Tuning a nanobody against Lysinibacillus protein gp9

The starting design is a 125-residue nanobody that sits on protein gp9 from Lysinibacillus mainly through CDR3, which lies across the target's strands and reaches its N-terminal segment.

Target sequence: MVKPIPLHLLIHTVVYHEYDPNSPFQDFYKAPVSIEFVRMEPSNKLITNSNGESVTSKATLFVDATFSNPIPSFIEKSKIVFEGKEYYVHVIDTLYTMINTPHHWELIL

Starting design: QVQLQESGGGLVQAGGSLRLSCAASGRTFSIKAMGWFRQAPGKEREFVAAIDWSSGDTKYVDSVKGRFTISRDNSKNTVYLEMNSLKPEDTAVYYCGAGMPNVELFINPDSVNYWGQGTQVTVSS

Numbering is sequential along each chain, not an antibody scheme. The binder's Met100 and Leu105 cover largely hydrophobic patches, while its Asn102 hydrogen bonds to target Glu106. CDR1 adds salt bridges from Lys32 to target Asp93 and Glu106, and CDR2 pairs Asp57 with target Lys45. Every structure and effect on binding here is computed, not measured. Each variant is built on and compared with the best design so far, called the reference.

For the Met100Gly, Asn113Pro variant, predicted affinity falls sharply, and no reliable pose emerges. In the reference, Met100 rests against target Val2, Leu95 and His103, while Asn113 touches target Val2 and hydrogen bonds to the Lys3 backbone. Glycine removes a side chain and proline constrains the loop, so either could be responsible.

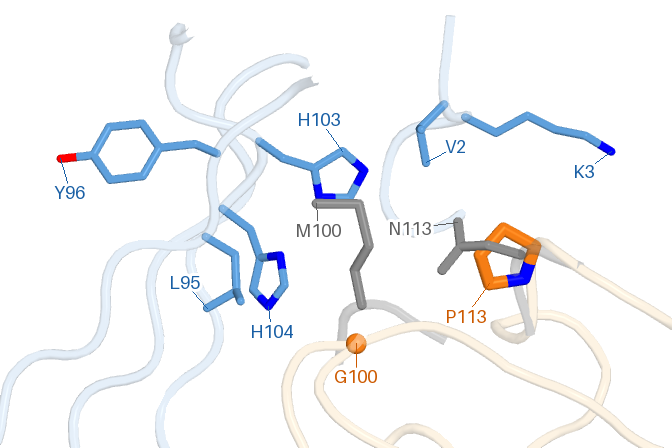
Met100Gly and Asn113Pro on the earlier pose, with old side chains gray, new ones orange, and target residues including Val2, Lys3 and Leu95 blue. The close-ups each come from a single predicted structure, whose polar contacts are dashed; a bond that most other predictions lack is treated as absent in the text.

The Met100Arg, Asn102Tyr variant is predicted to perform far worse than the reference. Its placement is uncertain, but arginine would bring charge to methionine's greasy patch, and tyrosine may be too large to keep Asn102's hydrogen bonds to target Glu106.

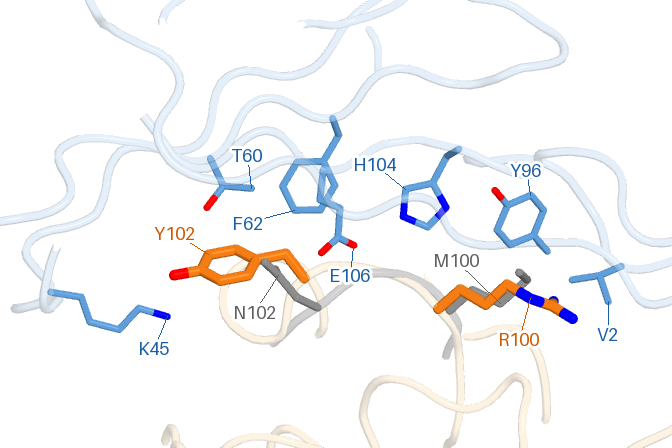
Met100Arg and Asn102Tyr on the earlier pose, near target Val2, Phe62 and Glu106.

The predicted affinity conferred by Asp57Glu and Asn102Ser exceeds that of the reference, and both mutations carry forward. Ser102 keeps the hydrogen bonds to target Glu106 but no longer leans on Phe62. Glu57 only grazes target Lys45, which now forms a salt bridge with binder Glu104 instead. Glu104 also gains a hydrogen bond to target Thr60, while binder Lys32 loses its bridge to Glu106. The smaller serine may let Glu104 settle in, though neither mutation can be credited alone.

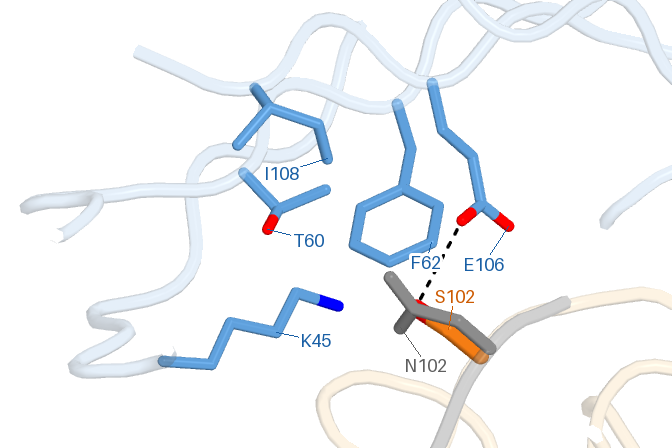
Asn102Ser with target Lys45, Thr60, Phe62 and Glu106.

With Ser102Asn and Glu104Asp, modelled affinity holds about steady, and the reference stays. Asn102 regains target Phe62, and binder Lys32 again pairs with target Glu106. Asp104 keeps glutamate's links to target Ser43, Thr60 and Lys45 but loses contact with Glu41, suggesting that a shorter acid can serve here.

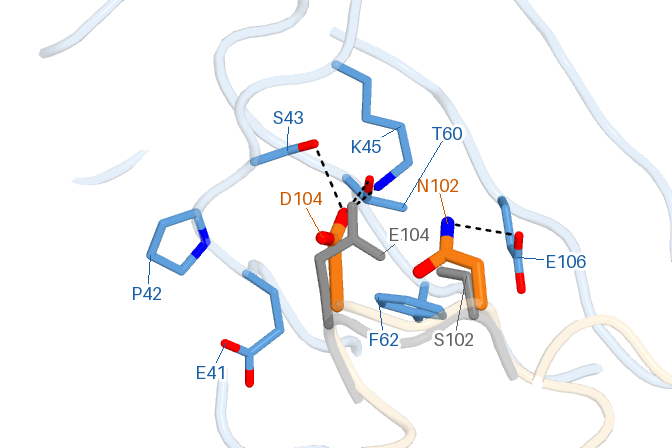
Glu104Asp and Ser102Asn with target Ser43, Lys45, Thr60 and Glu106.

For the Arg27Ser, Asn113Trp variant, computed affinity drops steeply. Arg27 normally lies against target Met98, and Asn113 against target Val2. Serine may give up the former contact and tryptophan may crowd the latter, but there is no dependable pose to check.

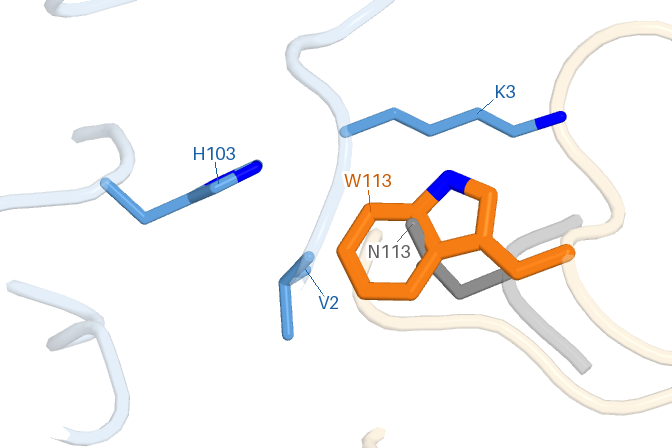
Asn113Trp with target Val2, Lys3 and His103.

The Met100Val, Asn108Ser variant is expected to perform much worse than the reference. Val100 keeps target Leu95 and His103 and adds His104, but no longer reaches Val2. Ser108 retains little of asparagine's contact with target Leu9, and binder Glu104 loses its hydrogen bond to target Thr60. Both replacements may simply be too short.

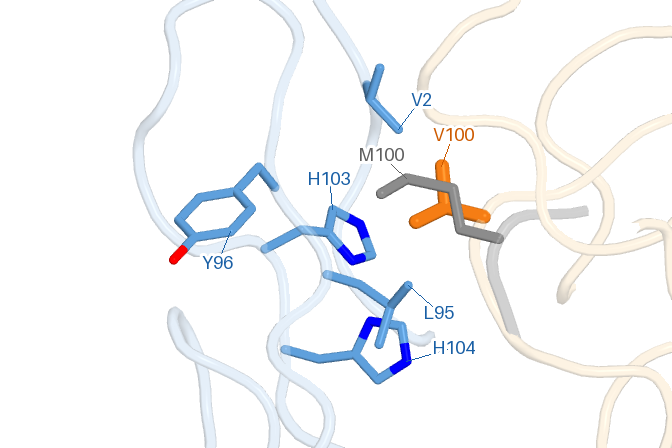
Met100Val with target Val2, Leu95, His103 and His104.

The predicted affinity with Met100Gly and Leu105Tyr trails the reference by a wide margin, and the binder cannot be placed with confidence. Glycine again removes the methionine side chain. Leu105 normally nestles among target Ile5, Arg39 and Phe62, where a tyrosine ring may not fit.

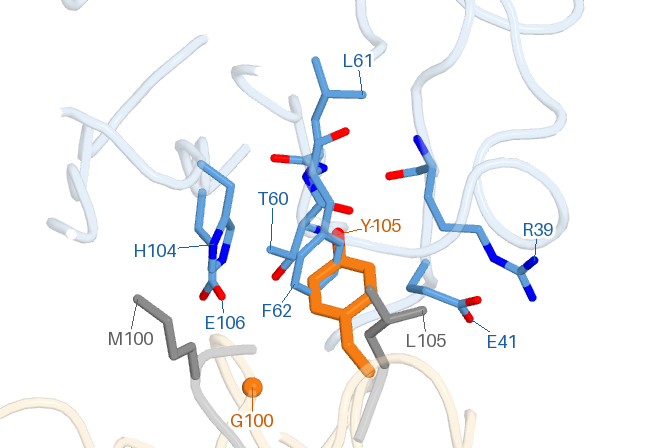
Met100Gly and Leu105Tyr on the earlier pose, near target Arg39, Phe62 and His104.

When the binder takes Pro101Thr and Glu104Trp, its modelled affinity falls a long way. Position 101 trades target His104 for Ile5, and binder Met100 loses target Leu95. Trp104 lies against target Ser43 and Lys45 without glutamate's hydrogen bonds or salt bridge, so bulk seems a poor substitute for that polar network.

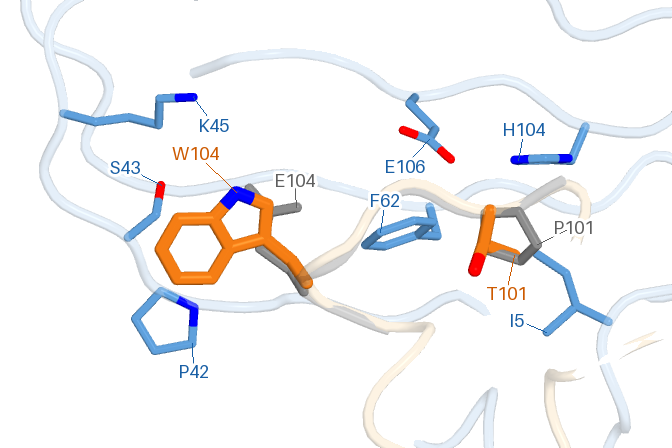
Glu104Trp and Pro101Thr with target Ile5, Ser43, Lys45 and His104.

For the Ser102Asn, Val103Leu variant, predicted affinity falls. Asn102 again adds contact with target Phe62, and the bridge from binder Lys32 to target Glu106 returns. Neither valine nor leucine at 103 touches the target consistently, so the contacts do not explain the loss.

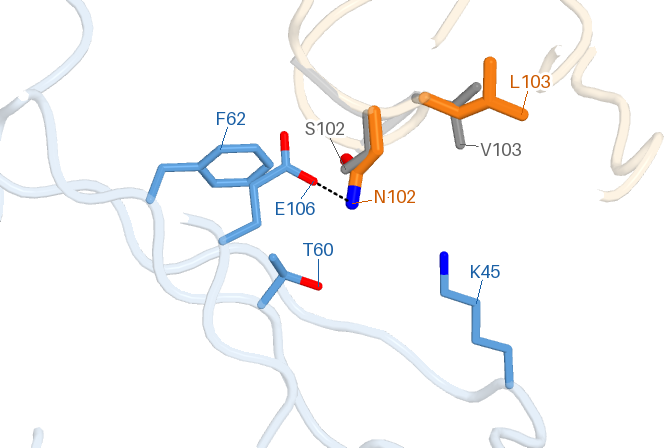
Ser102Asn and Val103Leu with target Lys45, Thr60, Phe62 and Glu106.

The Asp110Glu, Tyr114Met variant is computed to perform worse than the reference. Glu110 keeps aspartate's hydrogen bonds with target Lys3 and His8 and adds contact with Pro6, while Met114 loses tyrosine's faint touch on target Val2. In CDR1, Phe29 gains target Val2 and Thr97, and binder Ser30 gains target Leu95. Extra contacts evidently need not mean a better prediction, and the cause of the decline is unclear.

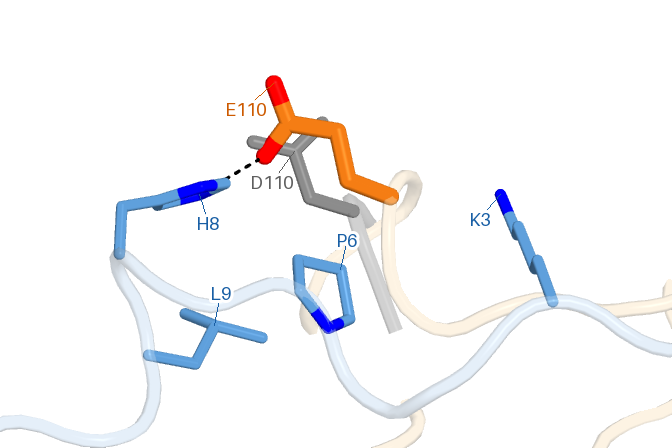
Asp110Glu with target Lys3, Pro6, His8 and Leu9.

The expected affinity conferred by Met100Phe and Glu104Thr lies far below that of the reference, with no trustworthy pose. A rigid ring may not fit between target Val2, Leu95 and His103 as flexible methionine does, and threonine has no charge to pair with target Lys45.

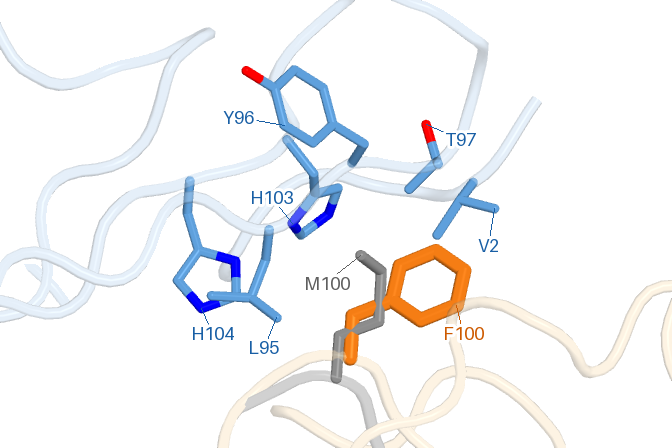
Met100Phe with target Val2, Leu95, Tyr96 and His103.

With Pro101Val and Ser102Glu, predicted affinity drops heavily, and the binding geometry is unresolved. Pro101 normally meets target His104 and may help shape the loop. Glutamate at 102 would put a negative charge beside serine's partner, target Glu106, so repulsion is plausible.

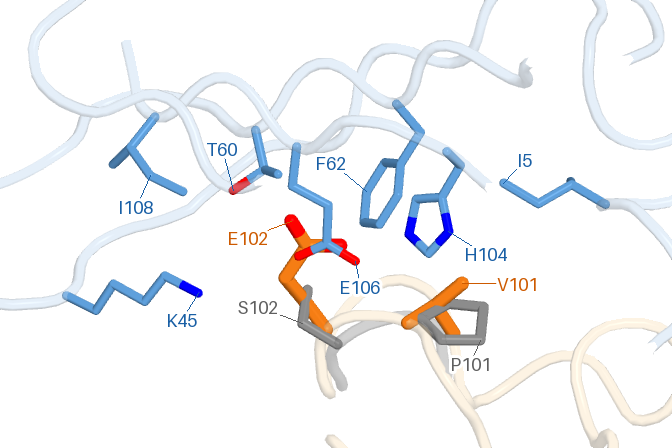
Pro101Val and Ser102Glu on the earlier pose, near target Phe62, His104 and Glu106.

For the Pro101Ile, Leu105Ile variant, computed affinity falls far below the reference. Ile101 keeps target His104 and adds Ile5 and Phe62, while Ile105 exchanges target Ile5 for Glu41. Binder Ser102 also picks up target Phe62. These contacts hardly explain so large a loss, though β-branched side chains might strain the loop.

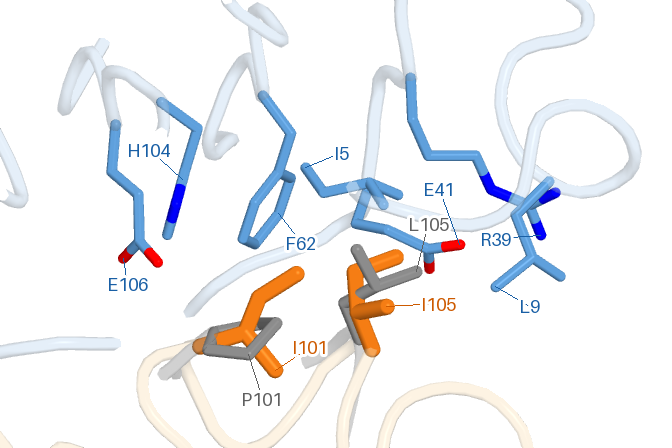
Leu105Ile and Pro101Ile with target Ile5, Arg39, Glu41 and Phe62.

The Asp110Ser, Asn113Tyr variant is predicted to perform far worse than the reference and finds no convincing pose. Serine may not reproduce Asp110's hydrogen bond to target His8, and tyrosine, like tryptophan earlier, may be too bulky beside target Val2.

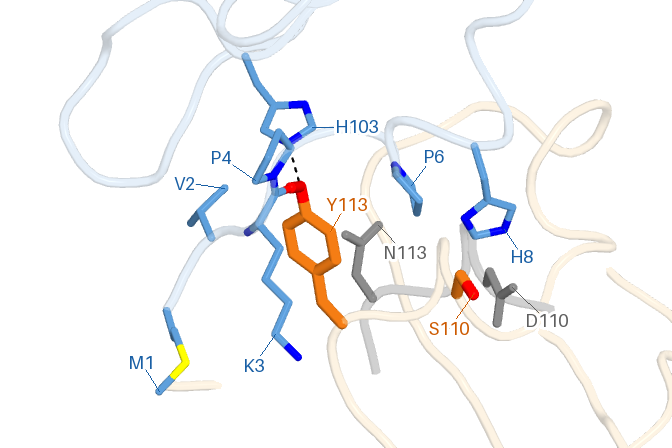
Asn113Tyr and Asp110Ser with target Val2, Lys3, Pro6 and His8.

The modelled affinity with Ser102Asn and Ser111Arg trails the reference badly, and the pose is uncertain. Asn102 allows a defined complex in other designs, so suspicion falls on Arg111. Serine there only brushes target Pro6 and Leu9, a nonpolar spot that probably ill suits a long, charged side chain.

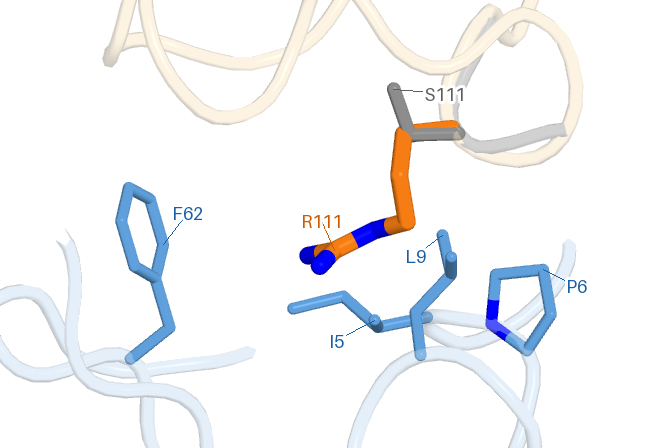
Ser111Arg on the earlier pose, near target Ile5, Pro6 and Leu9.

When the binder takes Ser102His and Ser111Ile, its expected affinity falls steeply, again without a reliable placement. Both mutations enlarge a small residue. Histidine could disrupt the hydrogen bonds to target Glu106, and isoleucine could crowd target Pro6 and Leu9.

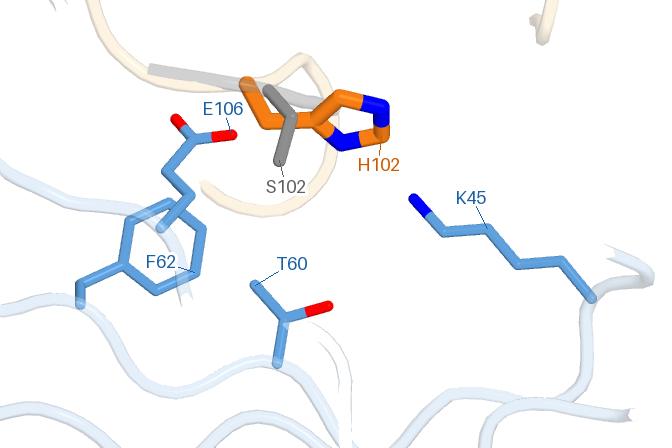
Ser102His with target Lys45, Thr60, Phe62 and Glu106.

For the Ser111Ala, Tyr114Trp variant, predicted affinity rises, and both mutations are kept. Trp114 rests against target Val2, which tyrosine only skimmed, while Ala111 stays in light contact with target Leu9. Binder Asp52 also gains a salt bridge to target Lys45. The larger ring plausibly covers the valine better while alanine keeps 111 small, but their contributions cannot be separated.

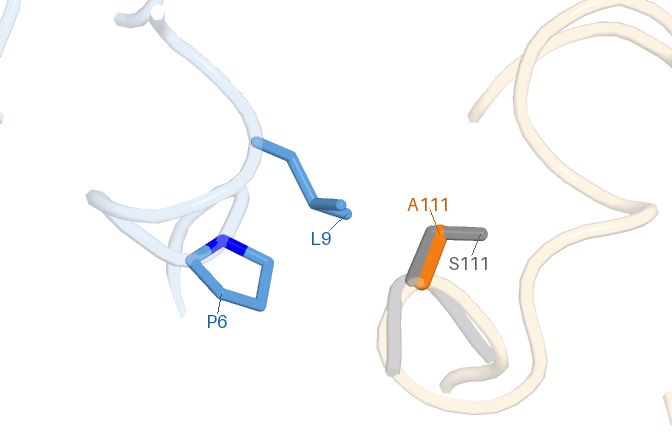
Ser111Ala with target Pro6 and Leu9.

The best design overall carries Asp57Glu, Asn102Ser, Ser111Ala and Tyr114Trp. It is predicted to bind far better than the start, with moderate confidence in the modelled interface.

Final design: QVQLQESGGGLVQAGGSLRLSCAASGRTFSIKAMGWFRQAPGKEREFVAAIDWSSGETKYVDSVKGRFTISRDNSKNTVYLEMNSLKPEDTAVYYCGAGMPSVELFINPDAVNWWGQGTQVTVSS

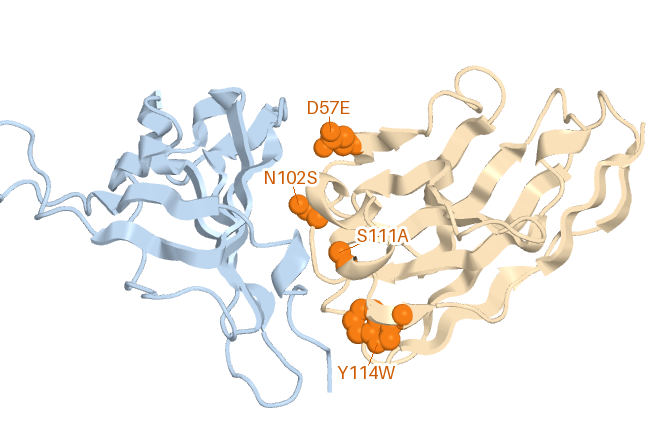
The whole final complex, with the target pale blue, the binder pale orange and side chains that differ from the start as orange spheres.

On this target, the predictions favor a CDR3 that combines hydrophobic contacts with well-placed polar groups. Flexible Met100 spans target Val2, Leu95 and His103, Leu105 covers target Ile5 and Phe62, and Trp114 adds an aromatic face against target Val2. Position 102 suits a small hydrogen-bonding residue facing target Glu106, and 104 suits an acid that engages target Ser43, Lys45 and Thr60. Around these, the favored design keeps Pro101, Asn108 by target Leu9, Asp110 by target Lys3 and His8, and salt bridges from Lys32 and Asp52 to target Asp93 and Lys45, respectively.

Because the mutations come in pairs, the warnings are inferences. The predictions argue against replacing Met100, Pro101 or Leu105, removing the acid at 104, putting a ring or a negative charge at 102, and adding bulk at 111 or 113.